Sequence edits in a minibinder against a Paludibacter DUF4286 family protein

Target, a DUF4286 family protein from Paludibacter: MYIYNTTFCLEDSALDDWKSWLDEQYIPMMTADGSFTDVRIFRVLAENAGDSFSISVQFSVEALVNVQRWQKEKEQQMALDITRRFGTKVLYFSTVLEVLV

Starting binder: SRSREFRRVARERREEFERASSDGARSRRDRRFFRAAARFFRFVEDADLDDEEERRDIDAQLRAFLLQVEALGPDEAVEELVGALRRLLAILRQ

Co-folded model of the target and the binder:
């Protein structure tokens, strides 16, 4: 069992538009085929940047191959879609976590 | 070794980006860019590159971050970050 964590680095001014994108586009896209489940969303408290902050969006995923397939088939288009919609106000990176307990 | 070279370069770039992220002479946009870059480089600096699966994940993460940054179009801050990302990818793939 793994967690696919994506950290979004947001400018304050993008928060409302990003929330709409998250709910209307991102979560539906990630969960469409059942590979990613159980979304949890966290504000990263240690990130104090004044005019920006970070949000962690985490999904449960059963196997690394599901993450690799996502990266190969979908992530490139998502990266372009984010840049088109948000410009420089949203950047992201992802990490894969293994559940130990 | 490649792992030691990768980690050294990742640390060097992270430290530069941390300094840039609080440099009052830089624009607000550039400081934000370099804060995100520093966070990413901290993540890759800590990776265990002797583990094959972790190496593949780091390669994928470098490529995904590079794609976002390249899509922003050219300017000095973008080019600095692109150069650093490409250097790490080159080391990883030696």
């Amino acid at each position: 069992m793994y967690i696919y964590n994506t950290t979004f680095c947001l400018e304050d001014s993008a928060l409302d538009d990003w929330k709409s994108w998250l709910d209307e586009q991102y979560i539906p896209m990630m969960t469409a085929d059942g590979s990613f489940t159980d979304v949890r969303i966290f504000r990263v408290l240690a990130e104090n940047a004044g005019d920006s902050f970070s949000i962690s969006v985490q999904f449960s995923v059963e196997a690394l191959v599901n993450v690799q397939r996502w990266q190969k088939e979908k992530e490139q288009q998502m990266a372009l879609d984010i840049t088109r919609r948000f410009g420089t106000k949203v950047l992201y990176f992802s990490t894969v976590l293994e559940v130990l307990v | 070794s490649r792992s030691r070279e990768f980690r050294r370069v990742a640390r060097e770039r992270r430290e530069e980006f941390e300094r840039a992220s609080s440099d009052g002479a830089r624009s607000r946009r550039d400081r934000r860019f370099f804060r995100a870059a520093a966070r990413f480089f901290r993540f890759v600096e800590d990776a265990d590159l002797d583990d094959e699966e972790e190496r593949r994940d780091i390669d994928a993460q470098l490529r995904a971050f590079l794609l976002q940054v390249e899509a922003l179009g050219p300017d000095e801050a973008v080019e600095e970050l692109v150069g650093a990302l490409r250097r790490l990818l080159a080391i990883l793939r030696q």

All structures and binding outcomes described here were computed, and none was measured experimentally.

Trial 1. Ala64Val enlarged a residue on binder helix 3 that lay against target Glu75. Relative to the starting design, the edit did not appreciably alter the predicted association and was not kept. Valine also reached target Tyr92, to no evident benefit.

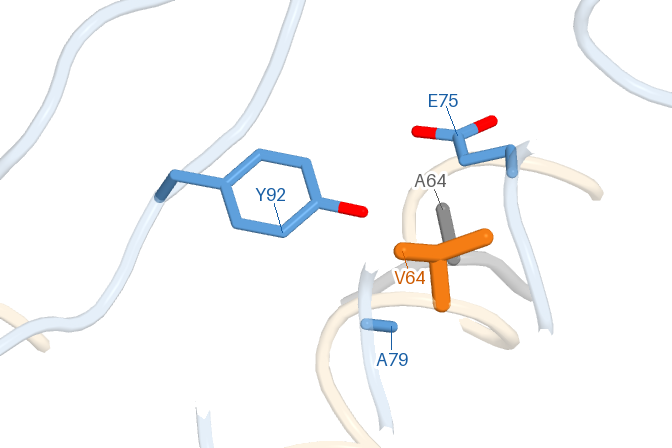
Ala64Val near target Glu75, Ala79 and Tyr92, with the old side chain gray, the new one orange and target residues blue. Only one of the repeated predictions is pictured each time, with dashes for its possible hydrogen bonds; some don't hold up in repeat predictions, and the text doesn't count them.

Trial 2. Ala36Tyr and Phe40Tyr changed helix 2 residues touching target Cys9 and Phe93, while Gln68Val replaced a helix 3 residue that contacted target Ala79 and hydrogen-bonded to the Tyr92 backbone. The outcome was a large loss of predicted binding. No reliable complex emerged. Crowding or the missing glutamine amide may have contributed, but the edits could not be separated.

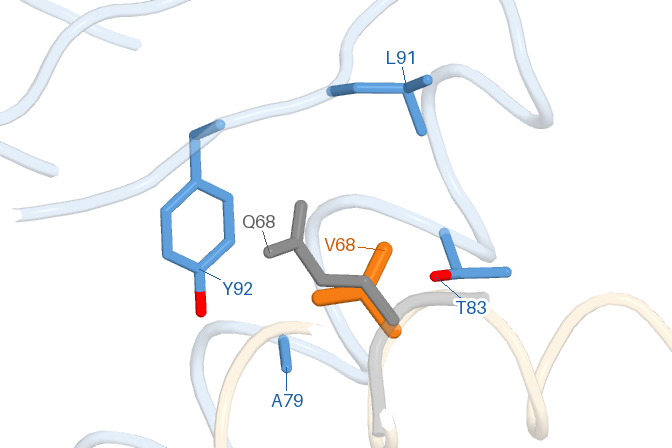
Gln68Val with target Ala79, Thr83, Leu91 and Tyr92.

Trial 3. Gln61Asn shortened a helix 3 residue that hydrogen-bonded to the backbone of Ser94, on a target strand. It strengthened predicted binding and was carried forward. Asparagine kept the bond, and binder Glu53 and Arg56 gained contacts with target Leu64 and Gln68, although helix 2 lost some packing. The shorter amide may have let helix 3 sit closer.

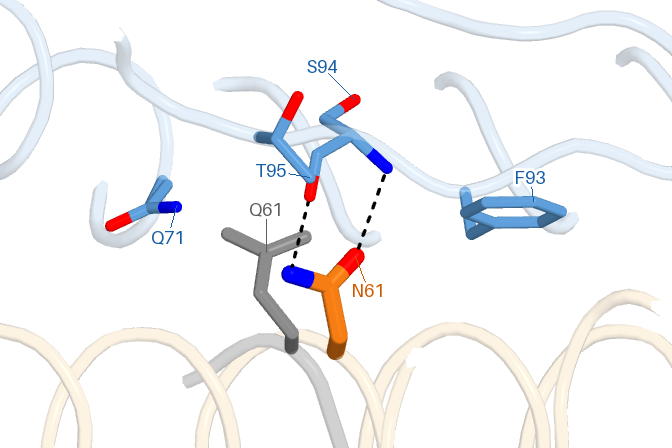
Gln61Asn with target Gln71, Phe93, Ser94 and Thr95.

Trial 4. Arg32Gln, Leu67Met and Gln68Phe were combined. Arg32 had formed salt bridges with target Glu11 and Asp51, Leu67 had touched target Gln76 and Leu80, and binder Gln68 had bonded to the target's Tyr92 backbone. Placed in the best design so far, the edits shifted predicted binding very unfavorably. The binder's position became uncertain, possibly because phenylalanine cannot replace that bond, though no edit was isolated.

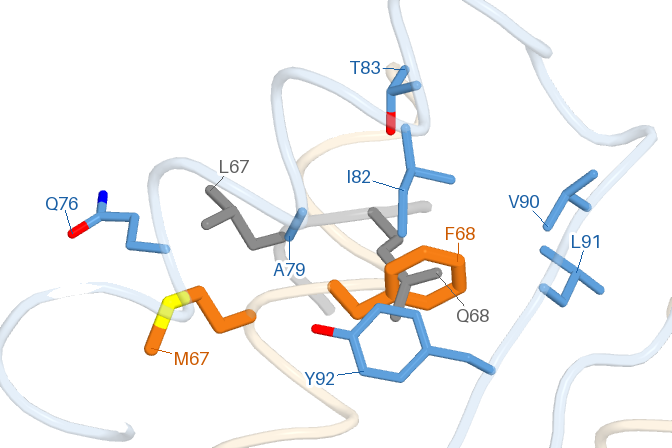
Gln68Phe and Leu67Met near target Gln76, Ala79, Thr83 and Tyr92.

Trial 5. Asn61Ser, Ala64Arg and Phe65Tyr altered helix 3 residues that, respectively, bonded to target Ser94, grazed Glu75, Ala79 and Tyr92, and rested on Leu91. The modelled variant appeared a much weaker binder. It had no dependable binding arrangement, leaving the cause unresolved.

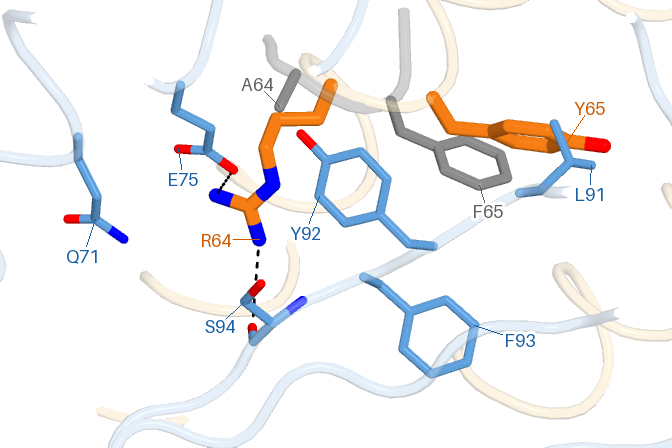
Ala64Arg and Phe65Tyr near target Glu75, Leu91 and Tyr92.

Trial 6. Asn61Arg put a long, charged side chain at the contact with target Ser94. Predicted affinity fell sharply. Arginine kept the backbone bond and added a salt bridge to target Glu75, but packing on Ser94 was lost, as were the contacts of binder Arg56 with target Gln68 and binder Leu67 with target Leu80. Its bulk probably disturbed the seating of helix 3.

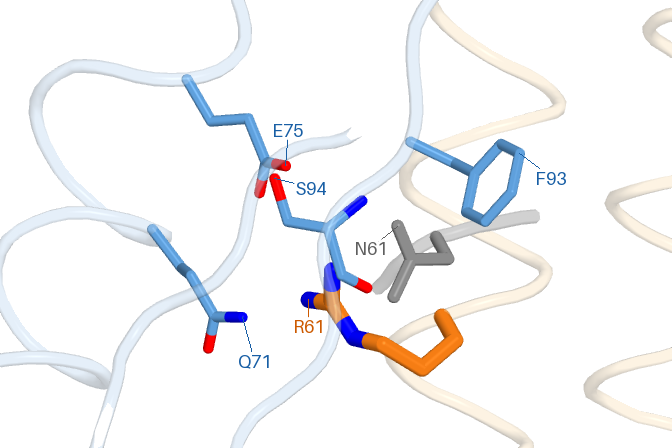
Asn61Arg with target Gln71, Glu75, Phe93 and Ser94.

Trial 7. Leu67His replaced the leucine lying against Gln76 and Leu80 on a target helix. Relative to the best design so far, it greatly weakened the predicted association. Histidine touched Gln76 but not Leu80, and binder Arg39 lost its salt bridge to target Glu47. A polar ring seemed poorly suited to this partly hydrophobic patch.

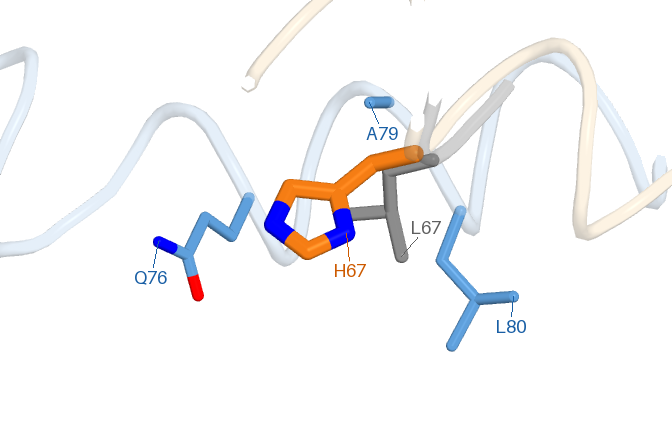
Leu67His with target Gln76, Ala79 and Leu80.

Trial 8. Arg39Gln, Leu67Arg and Leu81Ile were tested together. Arg39, on helix 2, had paired with target Glu47 and bonded to Ser54; Leu67 had touched target Gln76 and Leu80; Leu81, on helix 4, had no stable target contact. The outcome was a loss of predicted binding. The binder shifted: Gln39 kept the Ser54 bond and met target Phe93 but lost the salt bridge, Arg67 only grazed the target, and Ile81 stayed clear. Either interface change could have contributed.

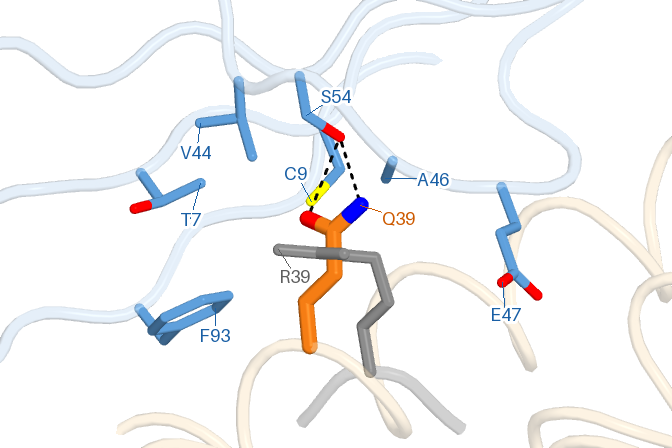
Arg39Gln near target Cys9, Glu47, Ser54 and Phe93.

Trial 9. Arg28Trp replaced a helix 2 residue salt-bridged to Asp51, in a target loop. It markedly weakened predicted binding. Tryptophan touched target Glu11 and hydrogen-bonded to Asp51, while binder Arg32 left Asp51 for target Thr88. The bulky ring may have displaced this neighbor.

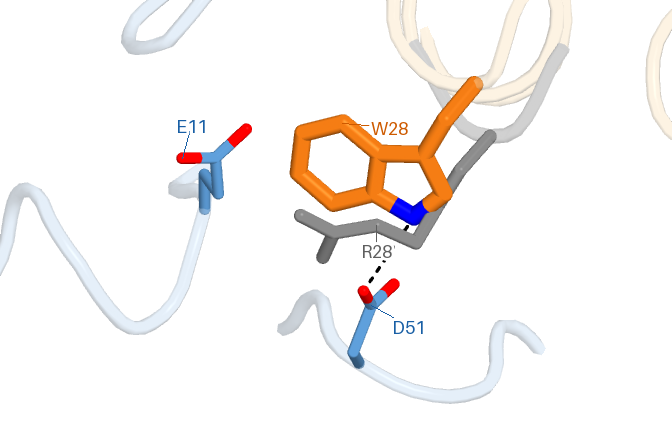
Arg28Trp with target Glu11 and Asp51.

Trial 10. Leu67Asn introduced a small amide against target Gln76 and Leu80. It shifted predicted binding strongly for the worse. Asparagine hydrogen-bonded to Gln76 and still touched Leu80, but binder Arg32 lost its salt bridge to target Asp51. As with histidine, polarity apparently substituted poorly for leucine's hydrophobic surface.

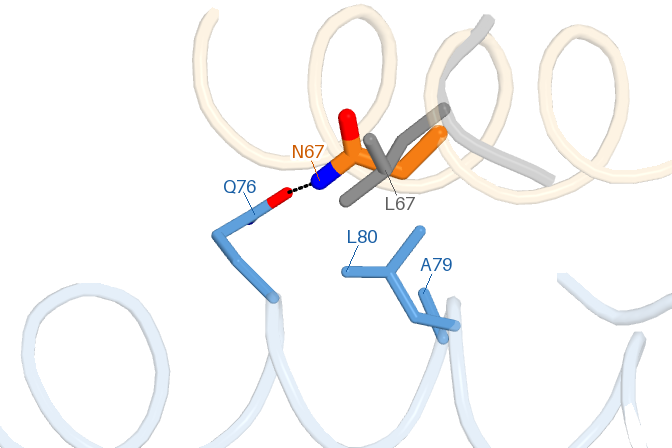
Leu67Asn with target Gln76, Ala79 and Leu80.

Trial 11. Leu72Ala trimmed a helix 3 residue nestled against target Thr83, Gly87 and Thr88, where a helix meets a loop. The modelled variant appeared a weaker binder. Alanine only brushed the threonines, probably leaving this space underfilled.

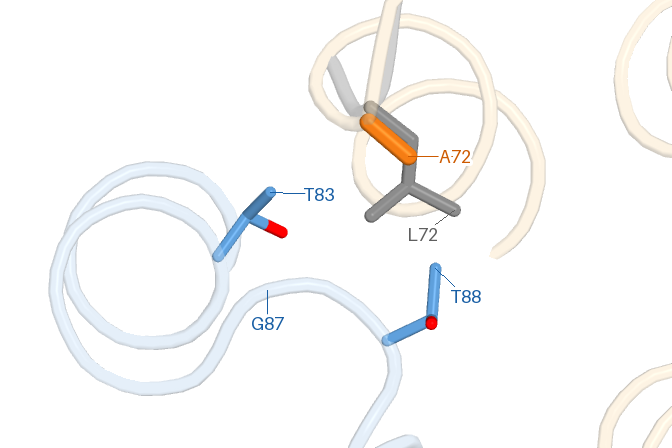
Leu72Ala with target Thr83, Gly87 and Thr88.

Trial 12. Ala36Val enlarged the helix 2 residue facing target Cys9. Predicted affinity improved, and the edit was carried forward. Valine contacted both Cys9 and Leu91, plausibly filling a hydrophobic gap over the target strands. Binder Arg32 traded its salt bridges for hydrogen bonds to the target backbone at Cys9 and Thr88.

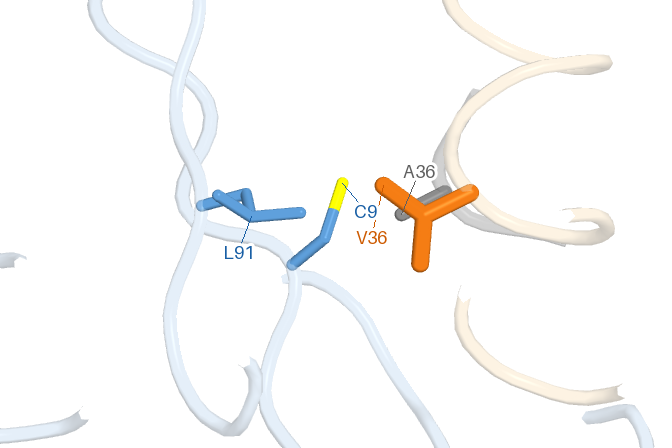
Ala36Val with target Cys9 and Leu91.

Trial 13. Arg32Phe, Arg39Met and Asp57Gln were combined. Arg32 had bonded to the target backbone at Cys9, Thr88 and Lys89; Arg39 had contacted target Cys9, Glu47, Ser54 and Phe93; Asp57, on helix 3, had skimmed target Ser94 to Val96. Together they strengthened the predicted association and were all retained. Phe32 lay against target Cys9, Leu10, Glu11, Ser52 and Lys89, Met39 against Cys9 and Phe93, and Gln57 against Val96. Binder Glu53 gained a hydrogen bond to target Gln68. Nonpolar packing may have outweighed the lost polar bonds, but no single edit could be credited.

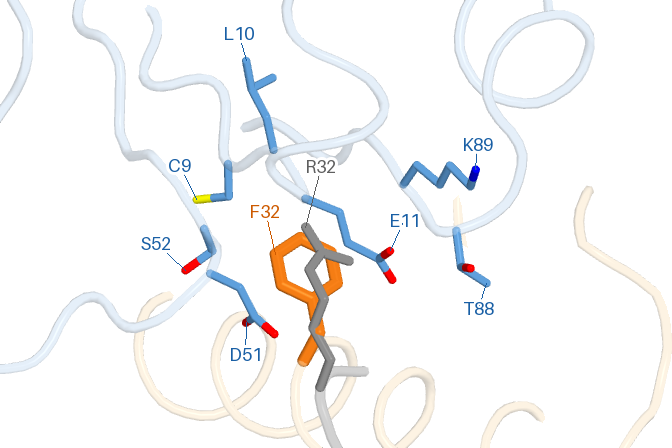
Arg32Phe near target Cys9, Leu10, Glu11, Ser52 and Lys89.

Trial 14. Arg28Ser, Arg29Glu and Phe43Ala changed helix 2 residues that contacted, respectively, target Asp51, Thr88, and Phe93 with Thr95. The outcome was no real change in predicted binding, and the edits were not kept. Ser28 lost contact, Glu29 grazed target Glu11, and Ala43 kept only Phe93. The lost contacts may have been peripheral, or offset by a new one between binder Ala60 and target Gln71.

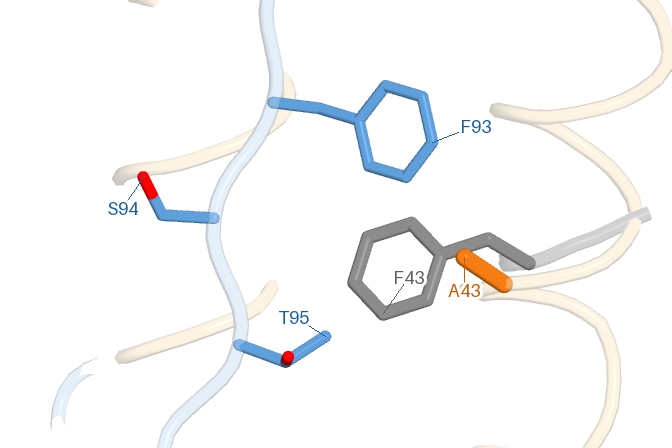
Phe43Ala with target Phe93, Ser94 and Thr95.

Trial 15. Arg28Tyr, Val36Glu and Phe40Tyr replaced residues contacting, respectively, target Asp51, Cys9 with Leu91, and Phe93. They greatly weakened predicted binding. The complex could not be modelled with confidence. Burying glutamate against hydrophobic residues was a plausible cause, though it was not tested alone.

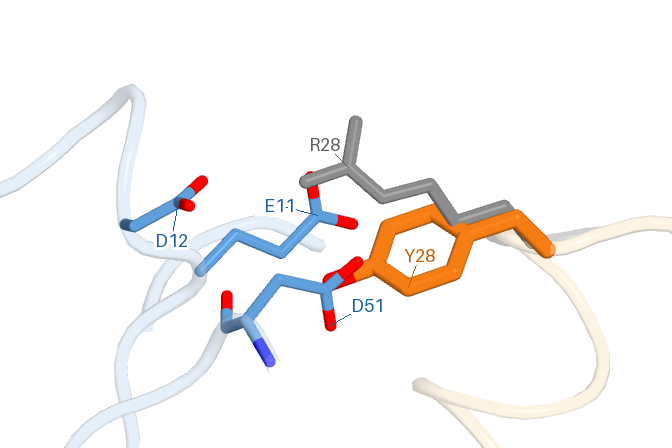
Arg28Tyr, overlaid on the earlier design's pose, with target Glu11, Asp12 and Asp51.

Trial 16. Gln57Phe, Asn61Val and Gln68Ser changed the helix 3 residues that touched target Val96 and bonded to the Ser94 and Tyr92 backbones. Predicted binding shifted very unfavorably. No trustworthy placement was found. Removing both amides may have detached the helix from the target strand, although individual effects remained unknown.

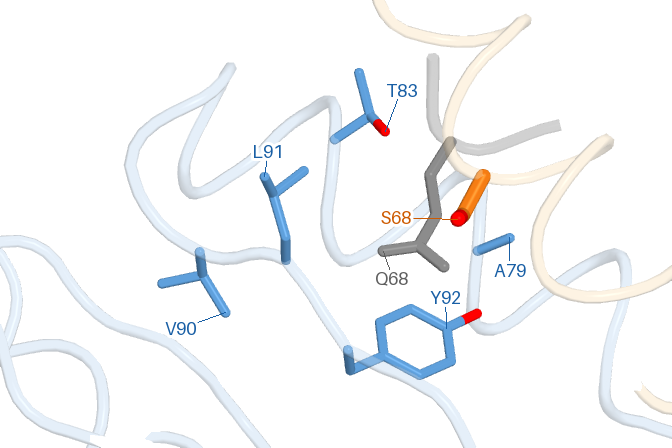
Gln68Ser near target Ala79, Thr83, Leu91 and Tyr92.

Trial 17. Arg35Gln, Phe65His and Leu72Gly were combined. Arg35, on helix 2, had paired with target Asp51 and bonded to Ser52; Phe65 had brushed target Leu91 and Tyr92; Leu72 had covered target Thr83, Gly87 and Thr88. The modelled variant appeared to bind more weakly. Gln35 kept only the Ser52 bond, His65 bonded to the Tyr92 backbone, and Gly72 scarcely reached Thr88. Binder Gln68 lost target Ala79 and Thr83. The result resembled Leu72Ala, though the missing salt bridge may also have mattered.

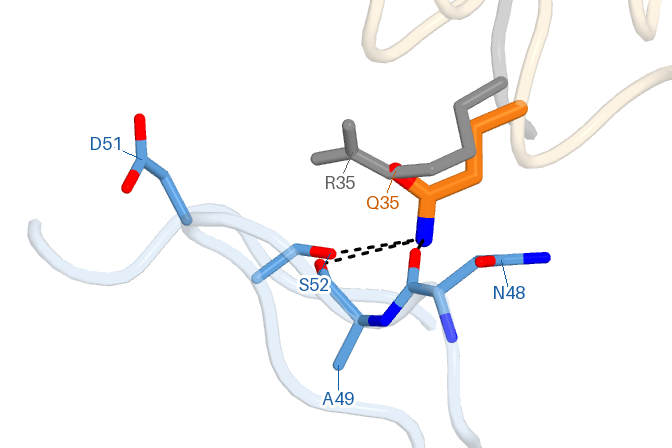
Arg35Gln with target Asn48, Ala49, Asp51 and Ser52.

Trial 18. Arg28Ala truncated the residue salt-bridged to target Asp51. Predicted affinity was essentially retained, and the best design so far stood. Alanine made no lasting contact, suggesting that this bridge was dispensable and that tryptophan's earlier penalty arose from bulk.

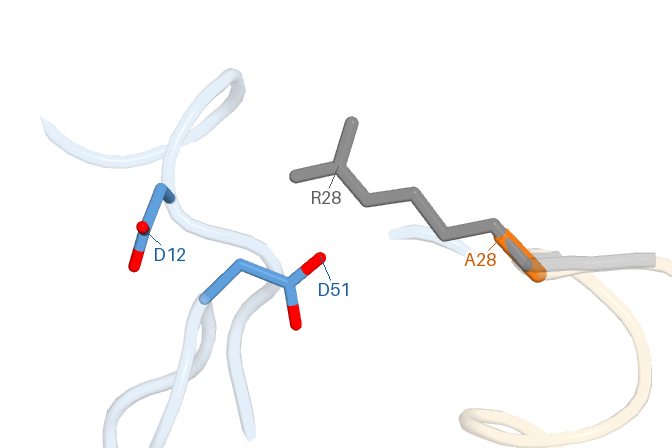
Arg28Ala with target Asp12 and Asp51.

The best design overall came from trial 13 and carried Arg32Phe, Ala36Val, Arg39Met, Asp57Gln and Gln61Asn. Its interface was modelled with confidence, and its predicted binding was far better than that of the starting design.

Final binder: SRSREFRRVARERREEFERASSDGARSRRDRFFFRVAAMFFRFVEDADLDDEEERRQIDANLRAFLLQVEALGPDEAVEELVGALRRLLAILRQ

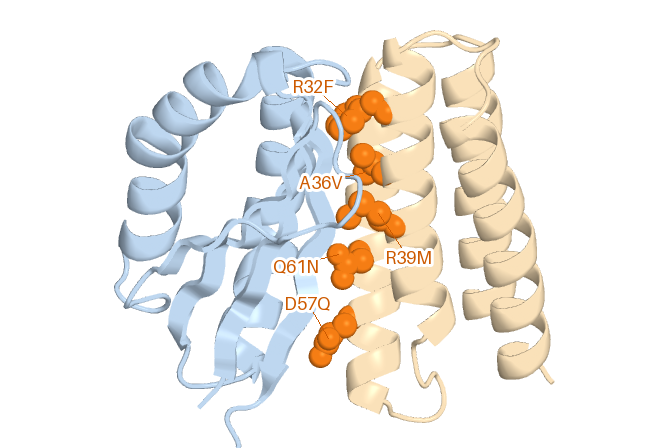
The final complex, with the target pale blue, the binder pale orange and side chains that differ from the start as orange spheres.

The predictions favored a hydrophobic face on binder helix 2 over target Cys9, Leu91 and Phe93. Valine at binder position 36 helped on its own, Phe32 and Met39 were favored as part of a combined change, and Phe40 covered target Phe93. On helix 3, they favored a short amide at position 61 bonding to the target's Ser94 backbone, and leucines at 67 and 72 against the target helix and adjoining loop. Binder Gln68, bonded to the target's Tyr92 backbone, appeared worth keeping, although it was only ever replaced alongside other residues.

The predictions disfavored arginine at binder position 61, polar residues at 67, truncation at 72 and tryptophan at 28, where small residues were tolerated. Tyrosine or glutamate at 36 and tyrosine at 40 were suspect, on combined edits only. Overall, the modelled target favored close nonpolar packing and amide bonds to its strand backbone over added charge pairs.